# Mutating a nanobody against tRNA (adenine(22)-N(1))-methyltransferase

The target was tRNA (adenine(22)-N(1))-methyltransferase, an enzyme that methylates an adenine in transfer RNA. The nanobody's site combined a helical surface of charged and nonpolar side chains with neighboring loops and strands.

Target sequence: MKLSERLQKIASLVTSNSTIADIGTDHGYIPIYLLRNNIINFAIAADINKGPLENAKKEVKANALQDKVDLRLGSGLKVIKKGEVEEVIIAGMGGVLISDIIRDSIEVAKSLNKMILQPMQSSSNLRKYLIDNGFSILDEVLVKEEFRIYEIIVAKYTGNQEFIEDEIYYEIGKKLIENKDPLLLELIDKRINEYKRVLHKIEGLSGDEIENKKVECMNKINKFEEMKKYAS

Starting nanobody: QLQLVETGGGLVKPGGSLRLSCVVSGFTDGSYDDAWVRQAPGKELEWVSDIFENVGFIYYADSVKGRFTISTDNAKNTLYLQMSSLKPEDTAVYYCAREVWTDESDITYWGQGTQVTVSS

Here is the predicted structure of the unmutated complex.
Amino acid sequence: MKLSERLQKIASLVTSNSTIADIGTDHGYIPIYLLRNNIINFAIAADINKGPLENAKKEVKANALQDKVDLRLGSGLKVIKKGEVEEVIIAGMGGVLISDIIRDSIEVAKSLNKMILQPMQSSSNLRKYLIDNGFSILDEVLVKEEFRIYEIIVAKYTGNQEFIEDEIYYEIGKKLIENKDPLLLELIDKRINEYKRVLHKIEGLSGDEIENKKVECMNKINKFEEMKKYAS
Amino acid sequence: QLQLVETGGGLVKPGGSLRLSCVVSGFTDGSYDDAWVRQAPGKELEWVSDIFENVGFIYYADSVKGRFTISTDNAKNTLYLQMSSLKPEDTAVYYCAREVWTDESDITYWGQGTQVTVSS
């Protein structure tokens, strides 16, 4: 079994010998990979839907790991008791949904040594939620598959709220800049191009909301162009 | 393979309301925004609304401003169009569309459409 680049990068962030839960598991690929390579000894794999969980059950059985994986049907972190695991993986979901999962089981989330989060979109909403609620972003990494760059955020509850001097750091995480992630400049260019496409779509439109959006987009583009200078 | 399926169309009286849904299945490889596009009988396509969540952008055509609301539910990978104060002029086939772009391509994926008929 071979993990995709995205799943391999997520798996690489798991602490050796930790107890983990994979939330929203699809086929159980990450837990199985970690167990087969003796990186961990036990995992919880959970999904709100029976289909994905049945797929995970089949893969676990095919790998003779039934004694090392606990399959749970349920919503988010609600299937996890406080202190039951050291780390969780929440991947392949939107950033707002990931935030809701954390909020809905905040006492479980606060008890974790590490959360490995991979939003499919709305990563800025996720960063803002984490920082506003006393979670520290410990690390960030980018991984590319085809034309898509995925963002992986590692967070832990610390009770301290990081000061964010500009909202652009919710859109491009500071850890990516500090680490000089090799995909960082490409991600910044992607953000610039997204704002440029909005300017193109509203070109020729008028009204107060339209003018405000034009100013916002131009300001964001200027800030991201400046970011490229100190991120390189 | 990316697929879009619209539901929620039907016959409604003037002044009534409908909510259209568009379920998106498959993987989207690239930046995208989502749109509702309609075609009235014998007319050209009209971009009704557009949403680009990554940058907080929402657009409405003047013909529907204040009456229609575009939204998404990312947990269900679903795009919505809430239509209220419907008029006979809103009669059309409504398509959802996902506009996907990279540095080298700009491709629109379309649903099959759902009929909305506003008539007494």

All structures and changes in binding were predicted by computation, and none was checked by experiment. Numbering is sequential along each chain and follows no antibody scheme. Every residue named here with a number above 120 is the target's, and the rest are the binder's.

## Around target Glu194 and Lys201

The first variant put aspartate in place of Asn54, which hydrogen-bonded to target Glu194 from CDR2, the second binding loop. Engineered into the starting design, the mutation preserved predicted binding. Asp54 bonded to the backbone of target Ser122 but brought negative charge near Glu194, so gain and cost may have cancelled.

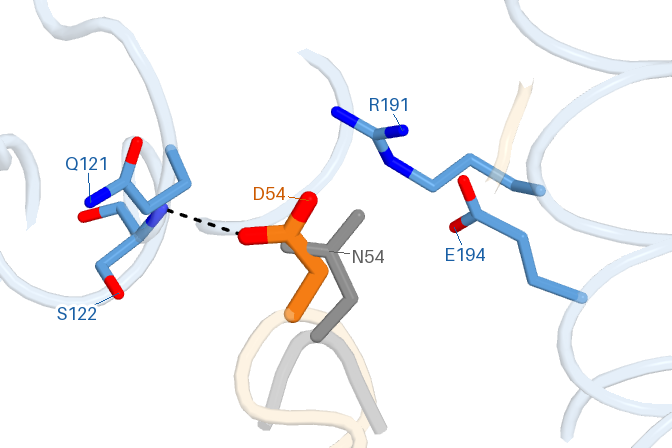
Aspartate (orange) in place of Asn54 (gray), with target Gln121, Ser122, Arg191 and Glu194 (blue). Throughout, dashed lines are the polar contacts of just the one model drawn; the description keeps to bonds found in a majority of the models.

In CDR1, arginine went in place of Asp33, which formed a salt bridge with target Lys201. The change seemed to do nothing to computed binding. Arg33 put positive charge near Lys201, the pose shifted and binder Asp50 lost its own bridge to that lysine. New packing, including binder Phe57 and Tyr59 against target Ile210, may have compensated.

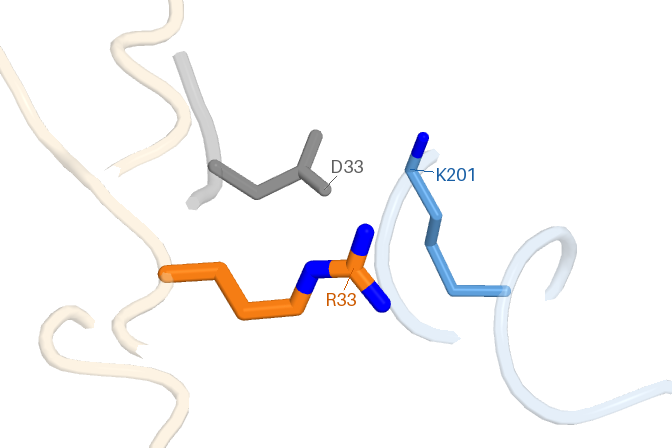
Arginine in place of Asp33, with target Lys201.

The next variant had serine in place of Asn54, arginine in place of Tyr59 and valine in place of Thr102, which had touched target Glu194, Leu205 and Phe147, respectively. Predicted binding strength shrank. In a shifted pose, Ser54 kept the hydrogen bond, Arg59 bonded to the backbone of Lys201 while nearing its positive charge, and Val102 left Phe147. Repulsion or lost packing could have been responsible.

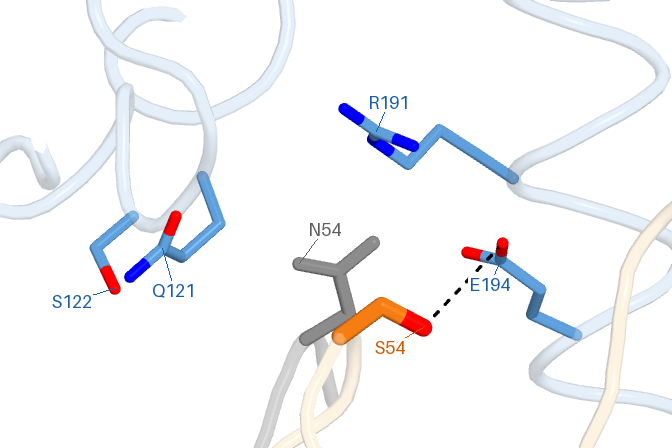
Serine in place of Asn54, with target Gln121, Ser122, Arg191 and Glu194.

In CDR3, tryptophan went in place of Glu99, another salt-bridge partner of target Lys201. This did not appreciably alter modelled affinity. The ring lay against target Arg197 and Lys201, suggesting that packing along these long side chains could substitute for a charge pair.

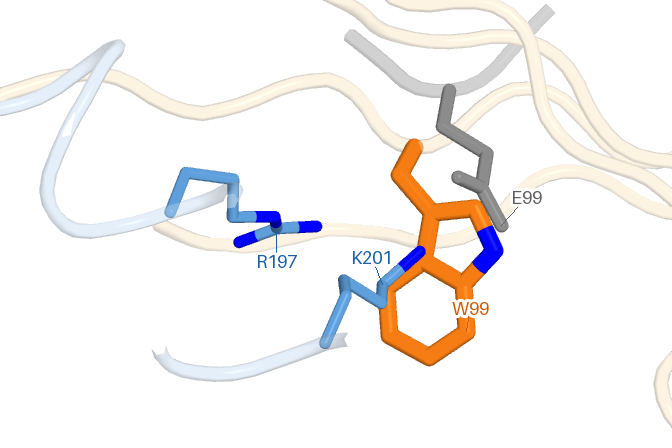
Tryptophan in place of Glu99, with target Arg197 and Lys201.

Methionine in place of Ser31 came with glutamate in place of Gly56 and valine in place of Thr102. Ser31 had hydrogen-bonded to target Glu194 and the Gly56 backbone to Lys213, while Thr102 had rested on Phe147. Compared with the best design so far, still the original, this produced looser predicted binding. Met31 packed against target Lys190, Asn193 and Glu194, but Glu56 only grazed Asn125 and Lys213, and Val102 had no lasting partner. The added packing perhaps failed to repay the lost hydrogen bonds.

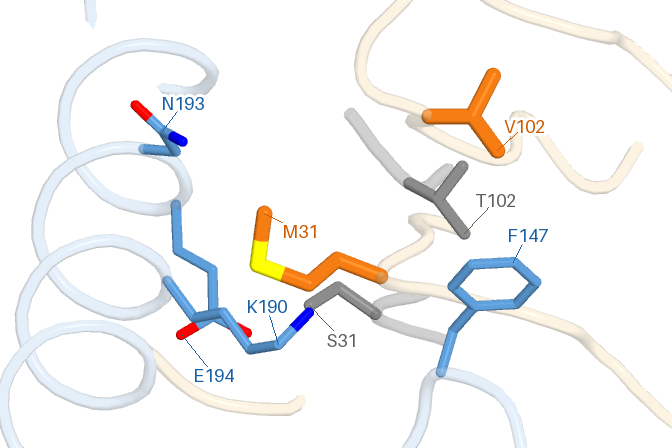
Methionine in place of Ser31 and valine in place of Thr102, with target Phe147, Lys190, Asn193 and Glu194.

## The Val198 patch and the Phe147 loop

Leucine went in place of Phe57, whose ring in CDR2 lay on target Val198, Ile202 and Lys213. Carrying it, the binder was expected to attach far less firmly. No reliable pose emerged, so the reason is uncertain, but the smaller, branched leucine may have covered this patch poorly.

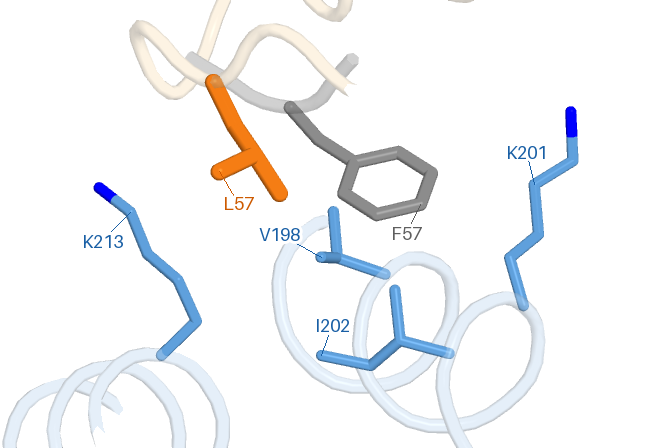
Leucine in place of Phe57, with target Val198, Lys201, Ile202 and Lys213.

Aspartate was then tried in place of Thr102, the CDR3 contact with target Phe147. In the best design so far, it preserved predicted binding. Asp102 held no stable contact, but binder Trp101 and Asp103 reached target Asn193, possibly offsetting the loss.

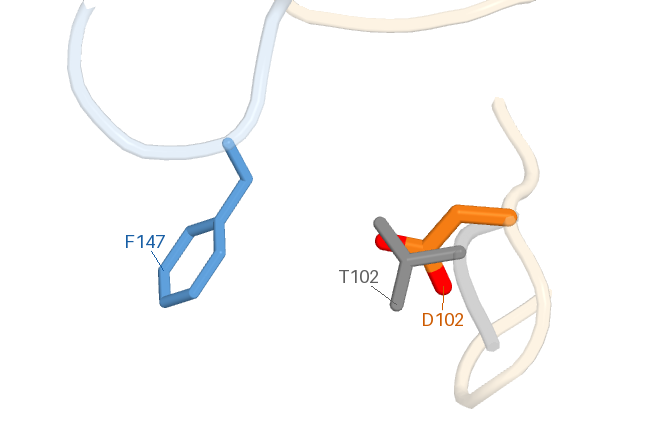
Aspartate in place of Thr102, with target Phe147.

Another variant put alanine in place of Gly30, tyrosine in place of Val55 and arginine in place of Tyr59. Gly30 had brushed target Arg148, and Tyr59 had touched Leu205. Val55 had packed against Glu194 and Tyr195, its backbone bonding to Lys213. The combination seemed to hurt computed binding badly. The binder could not be placed with confidence; crowding by Tyr55 was a plausible cause, though it was not isolated.

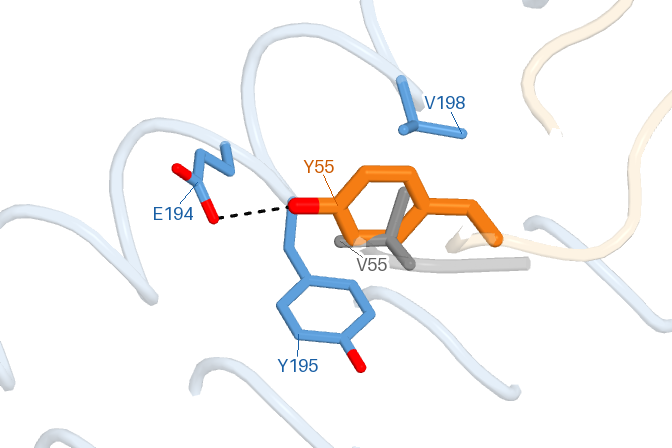
Tyrosine in place of Val55, with target Glu194, Tyr195 and Val198.

Aspartate in place of Asn54 returned, with proline in place of Asp103 and valine in place of Glu104. Asn54 had bonded to target Glu194, while neither CDR3 residue had a consistent partner. Predicted binding strength grew, and this became the best design so far. Asp54 again bonded to the Ser122 backbone, and Pro103 and Val104 both settled against target Phe147. Since Asp54 alone had been neutral, the nonpolar pair beside that aromatic ring probably mattered, though the mutations may have cooperated.

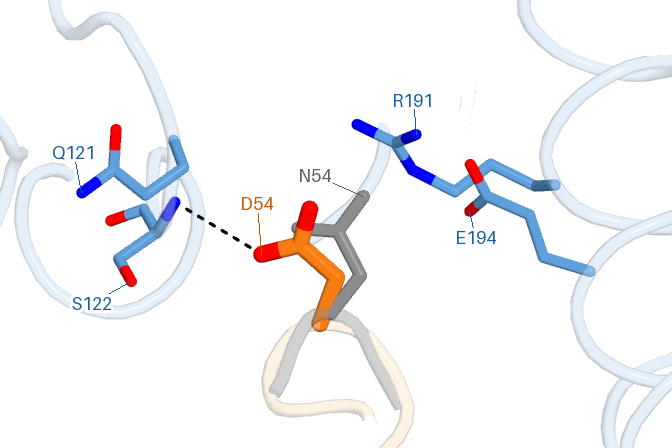
Aspartate in place of Asn54, with target Gln121, Ser122, Arg191 and Glu194.

## CDR1 and the helical surface

On this new background came glutamate in place of Ser31, serine in place of Asp33 and valine in place of Thr102, the respective partners of target Glu194, Lys201 and Phe147. Modelled affinity was essentially unaltered, and the variant was not kept. Glu31 leaned on target Lys190, Ser33 lost contact and Val102 stayed on Phe147. Fresh packing against target Gln121 may have balanced the loss of backbone bonds to Lys213.

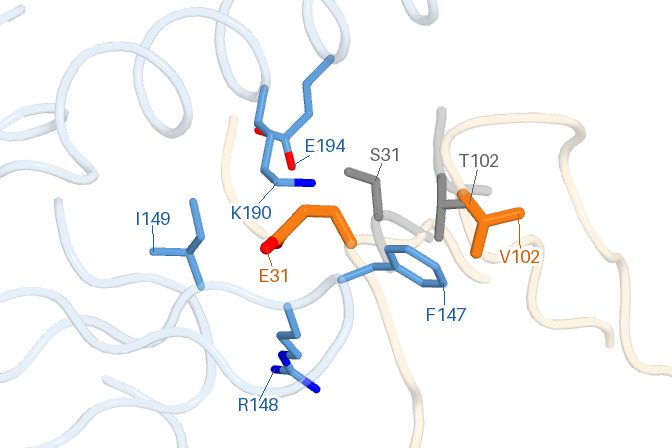
Glutamate in place of Ser31 and valine in place of Thr102, with target Phe147, Arg148, Ile149, Lys190 and Glu194.

Next, methionine went in place of Asp33, which both packed against target Lys201 and paired with its charge. Compared with the best design so far, this produced tighter predicted binding and was carried forward. Met33 kept the packing, while binder Phe27 gained contact with target Glu146, and Asp54 with Gln121. Methionine may have suited the lysine's hydrocarbon stem, with binder Asp50 and Glu99 still available to pair with its charge.

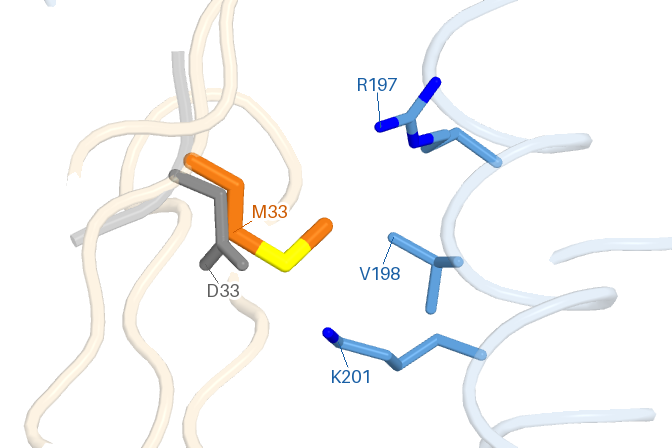
Methionine in place of Asp33, with target Arg197, Val198 and Lys201.

Aspartate in place of Met33, at target Lys201, was then combined with asparagine in place of Thr102 and glutamate in place of Val104, both at Phe147. The binder was expected to attach about as firmly, so the Met33 design stayed. The salt bridge returned and both new CDR3 residues touched Phe147, while binder Ser31 lost its hold on Glu194. Opposing effects may have been hidden in this tie.

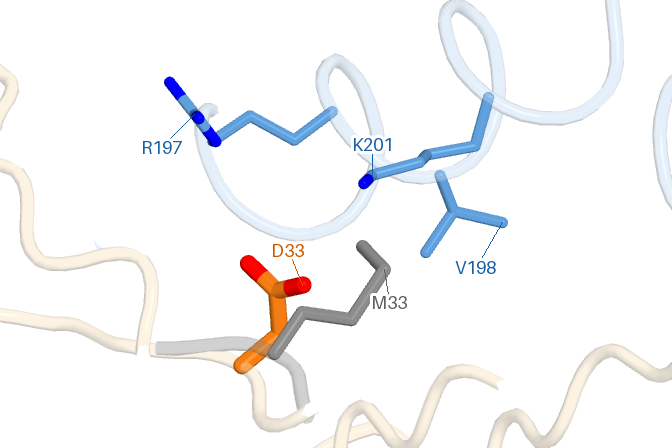
Aspartate in place of Met33, with target Arg197, Val198 and Lys201.

## CDR3, from target Arg197 to Phe147

Threonine went in place of Ser105, which had no regular contact with the target. Built into the best design so far, it loosened predicted binding. Thr105 found no partner either, and binder Phe27 lost its packing with target Glu146. The contacts offered no clear explanation.

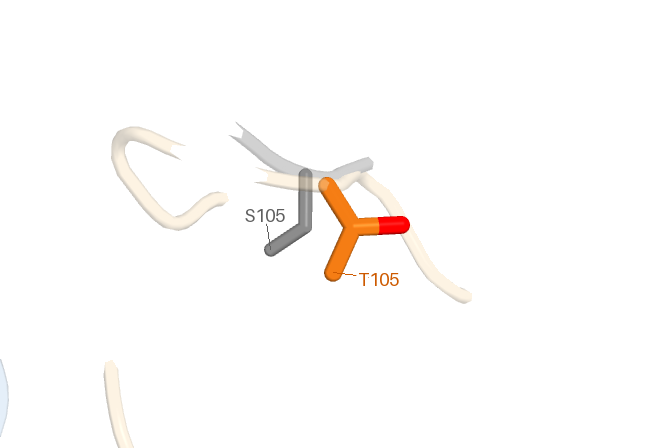
Threonine in place of Ser105, with no target residue near enough to draw.

Glycine went in place of Glu99, which by now bridged both target Arg197 and Lys201. The change seemed to hurt computed binding greatly. Gly99 reached neither, the pose shifted and binder Val55 lost its backbone bond to Lys213. Given that tryptophan had been tolerated earlier, the position probably needed a substantial side chain, and glycine may also have made the loop too flexible.

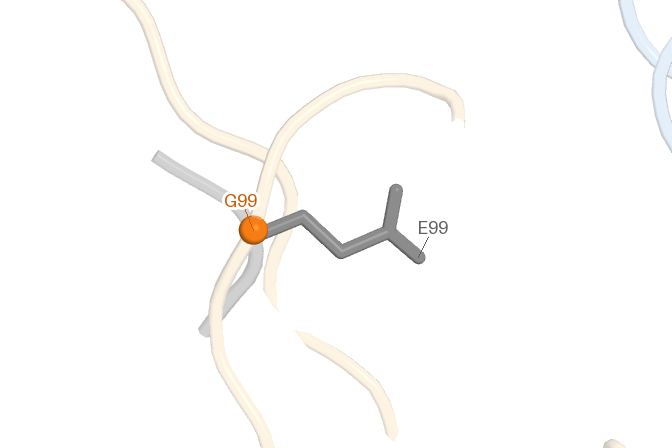
Glycine in place of Glu99, with the old binder laid onto the new pose and no target residue near enough to draw.

Glutamine in place of Met33 came with tyrosine in place of both Phe57 and Trp101. Met33 had touched target Lys201, Phe57 had covered Val198, Lys201, Ile202 and Lys213, and Trp101 had lain on Glu194 and Arg197. Predicted binding strength shrank sharply. Gln33 kept its contact, but Tyr57 lost Lys201, Tyr101 lost Glu194 and binder Glu99 lost its bridge to Arg197. More polar side chains may have packed less well, although no single mutation could be blamed.

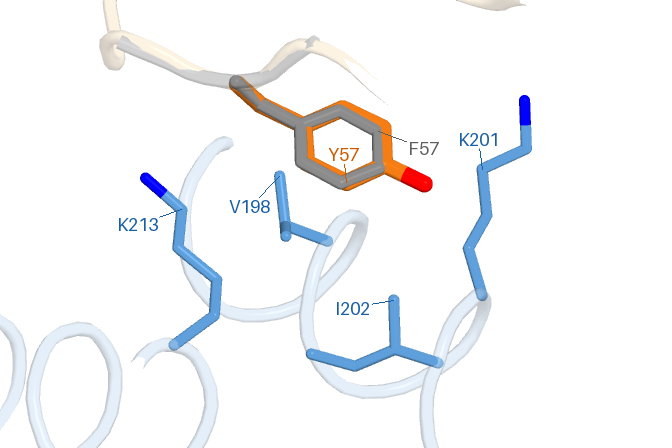
Tyrosine in place of Phe57, with target Val198, Lys201, Ile202 and Lys213.

Tyrosine went in place of Val104, which rested against target Phe147. The change decreased modelled affinity. Tyr104 still met Phe147, but binder Glu99 lost its salt bridges, suggesting that the bulkier ring disturbed the seating of CDR3.

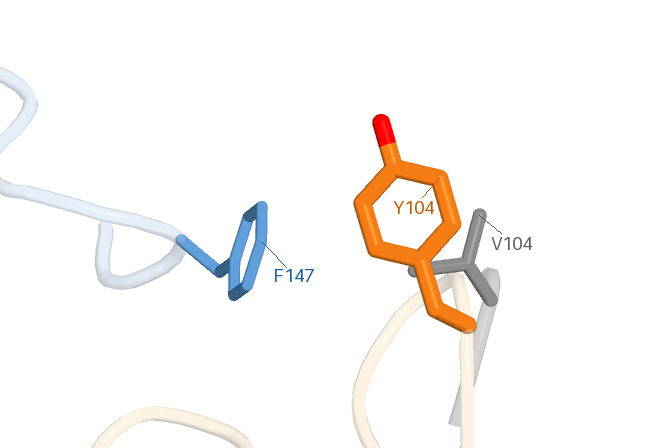
Tyrosine in place of Val104, with target Phe147.

Asparagine in place of Thr102, another neighbor of target Phe147, was then tried alone. Compared with the best design so far, it produced tighter predicted binding and was kept. Asn102 stayed on Phe147, while binder Phe27, Asp54 and Val55 gained contacts with target Glu145, Arg191 and Glu194, respectively. The benefit may therefore have come from a subtle resettling of the interface, perhaps masked earlier by the accompanying mutations.

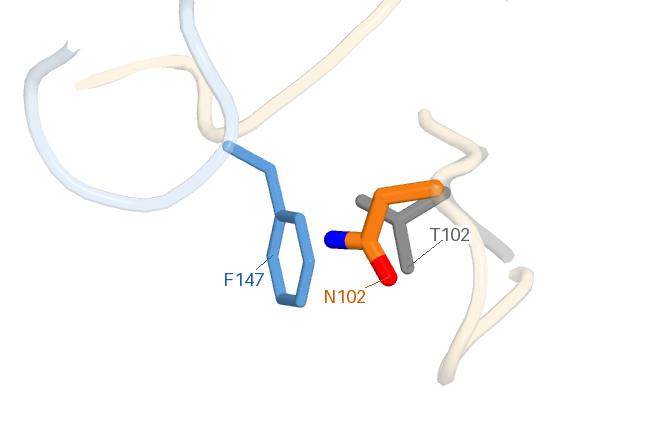
Asparagine in place of Thr102, with target Phe147.

## The whole interface

The best design overall carried Met33, Asp54, Asn102, Pro103 and Val104, and was predicted to bind far better than the starting nanobody.

Final nanobody: QLQLVETGGGLVKPGGSLRLSCVVSGFTDGSYMDAWVRQAPGKELEWVSDIFEDVGFIYYADSVKGRFTISTDNAKNTLYLQMSSLKPEDTAVYYCAREVWNPVSDITYWGQGTQVTVSS

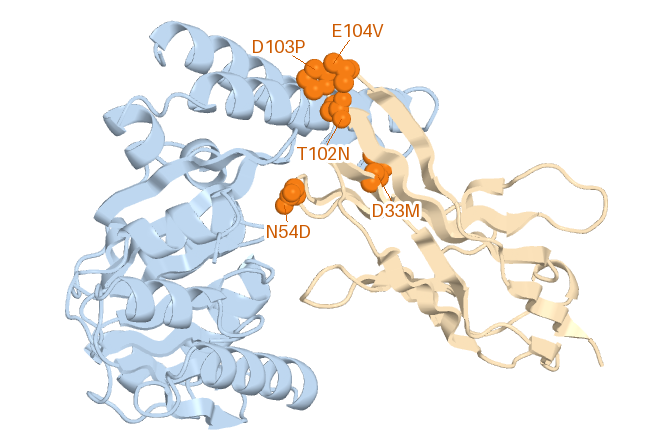
The final complex, with the target pale blue, the binder pale orange and side chains that differ from the start as orange spheres.

Along the target's helical surface, the predictions favored phenylalanine at binder position 57 over Val198 and Ile202, supported by Phe52, Val55, Tyr59 and Trp101. They favored a substantial side chain at 99 reaching Arg197 and Lys201, whose charges also paired with binder Asp106 and Asp50, respectively. Methionine was preferred at 33, although its Lys201 contact was not evident in the final model. Hydrogen bonds from Ser31, Asp54 and the backbones of Val55 and Gly56 accompanied this packing.

Around target Phe147, the predictions favored compact, uncharged residues: asparagine at 102, proline at 103 and valine at 104. They disfavored leucine at 57, glycine at 99, tyrosine at 104 and threonine at 105. Arginine at 59 and tyrosine at 55, 57 or 101 also warrant caution, though they were tried only in combinations.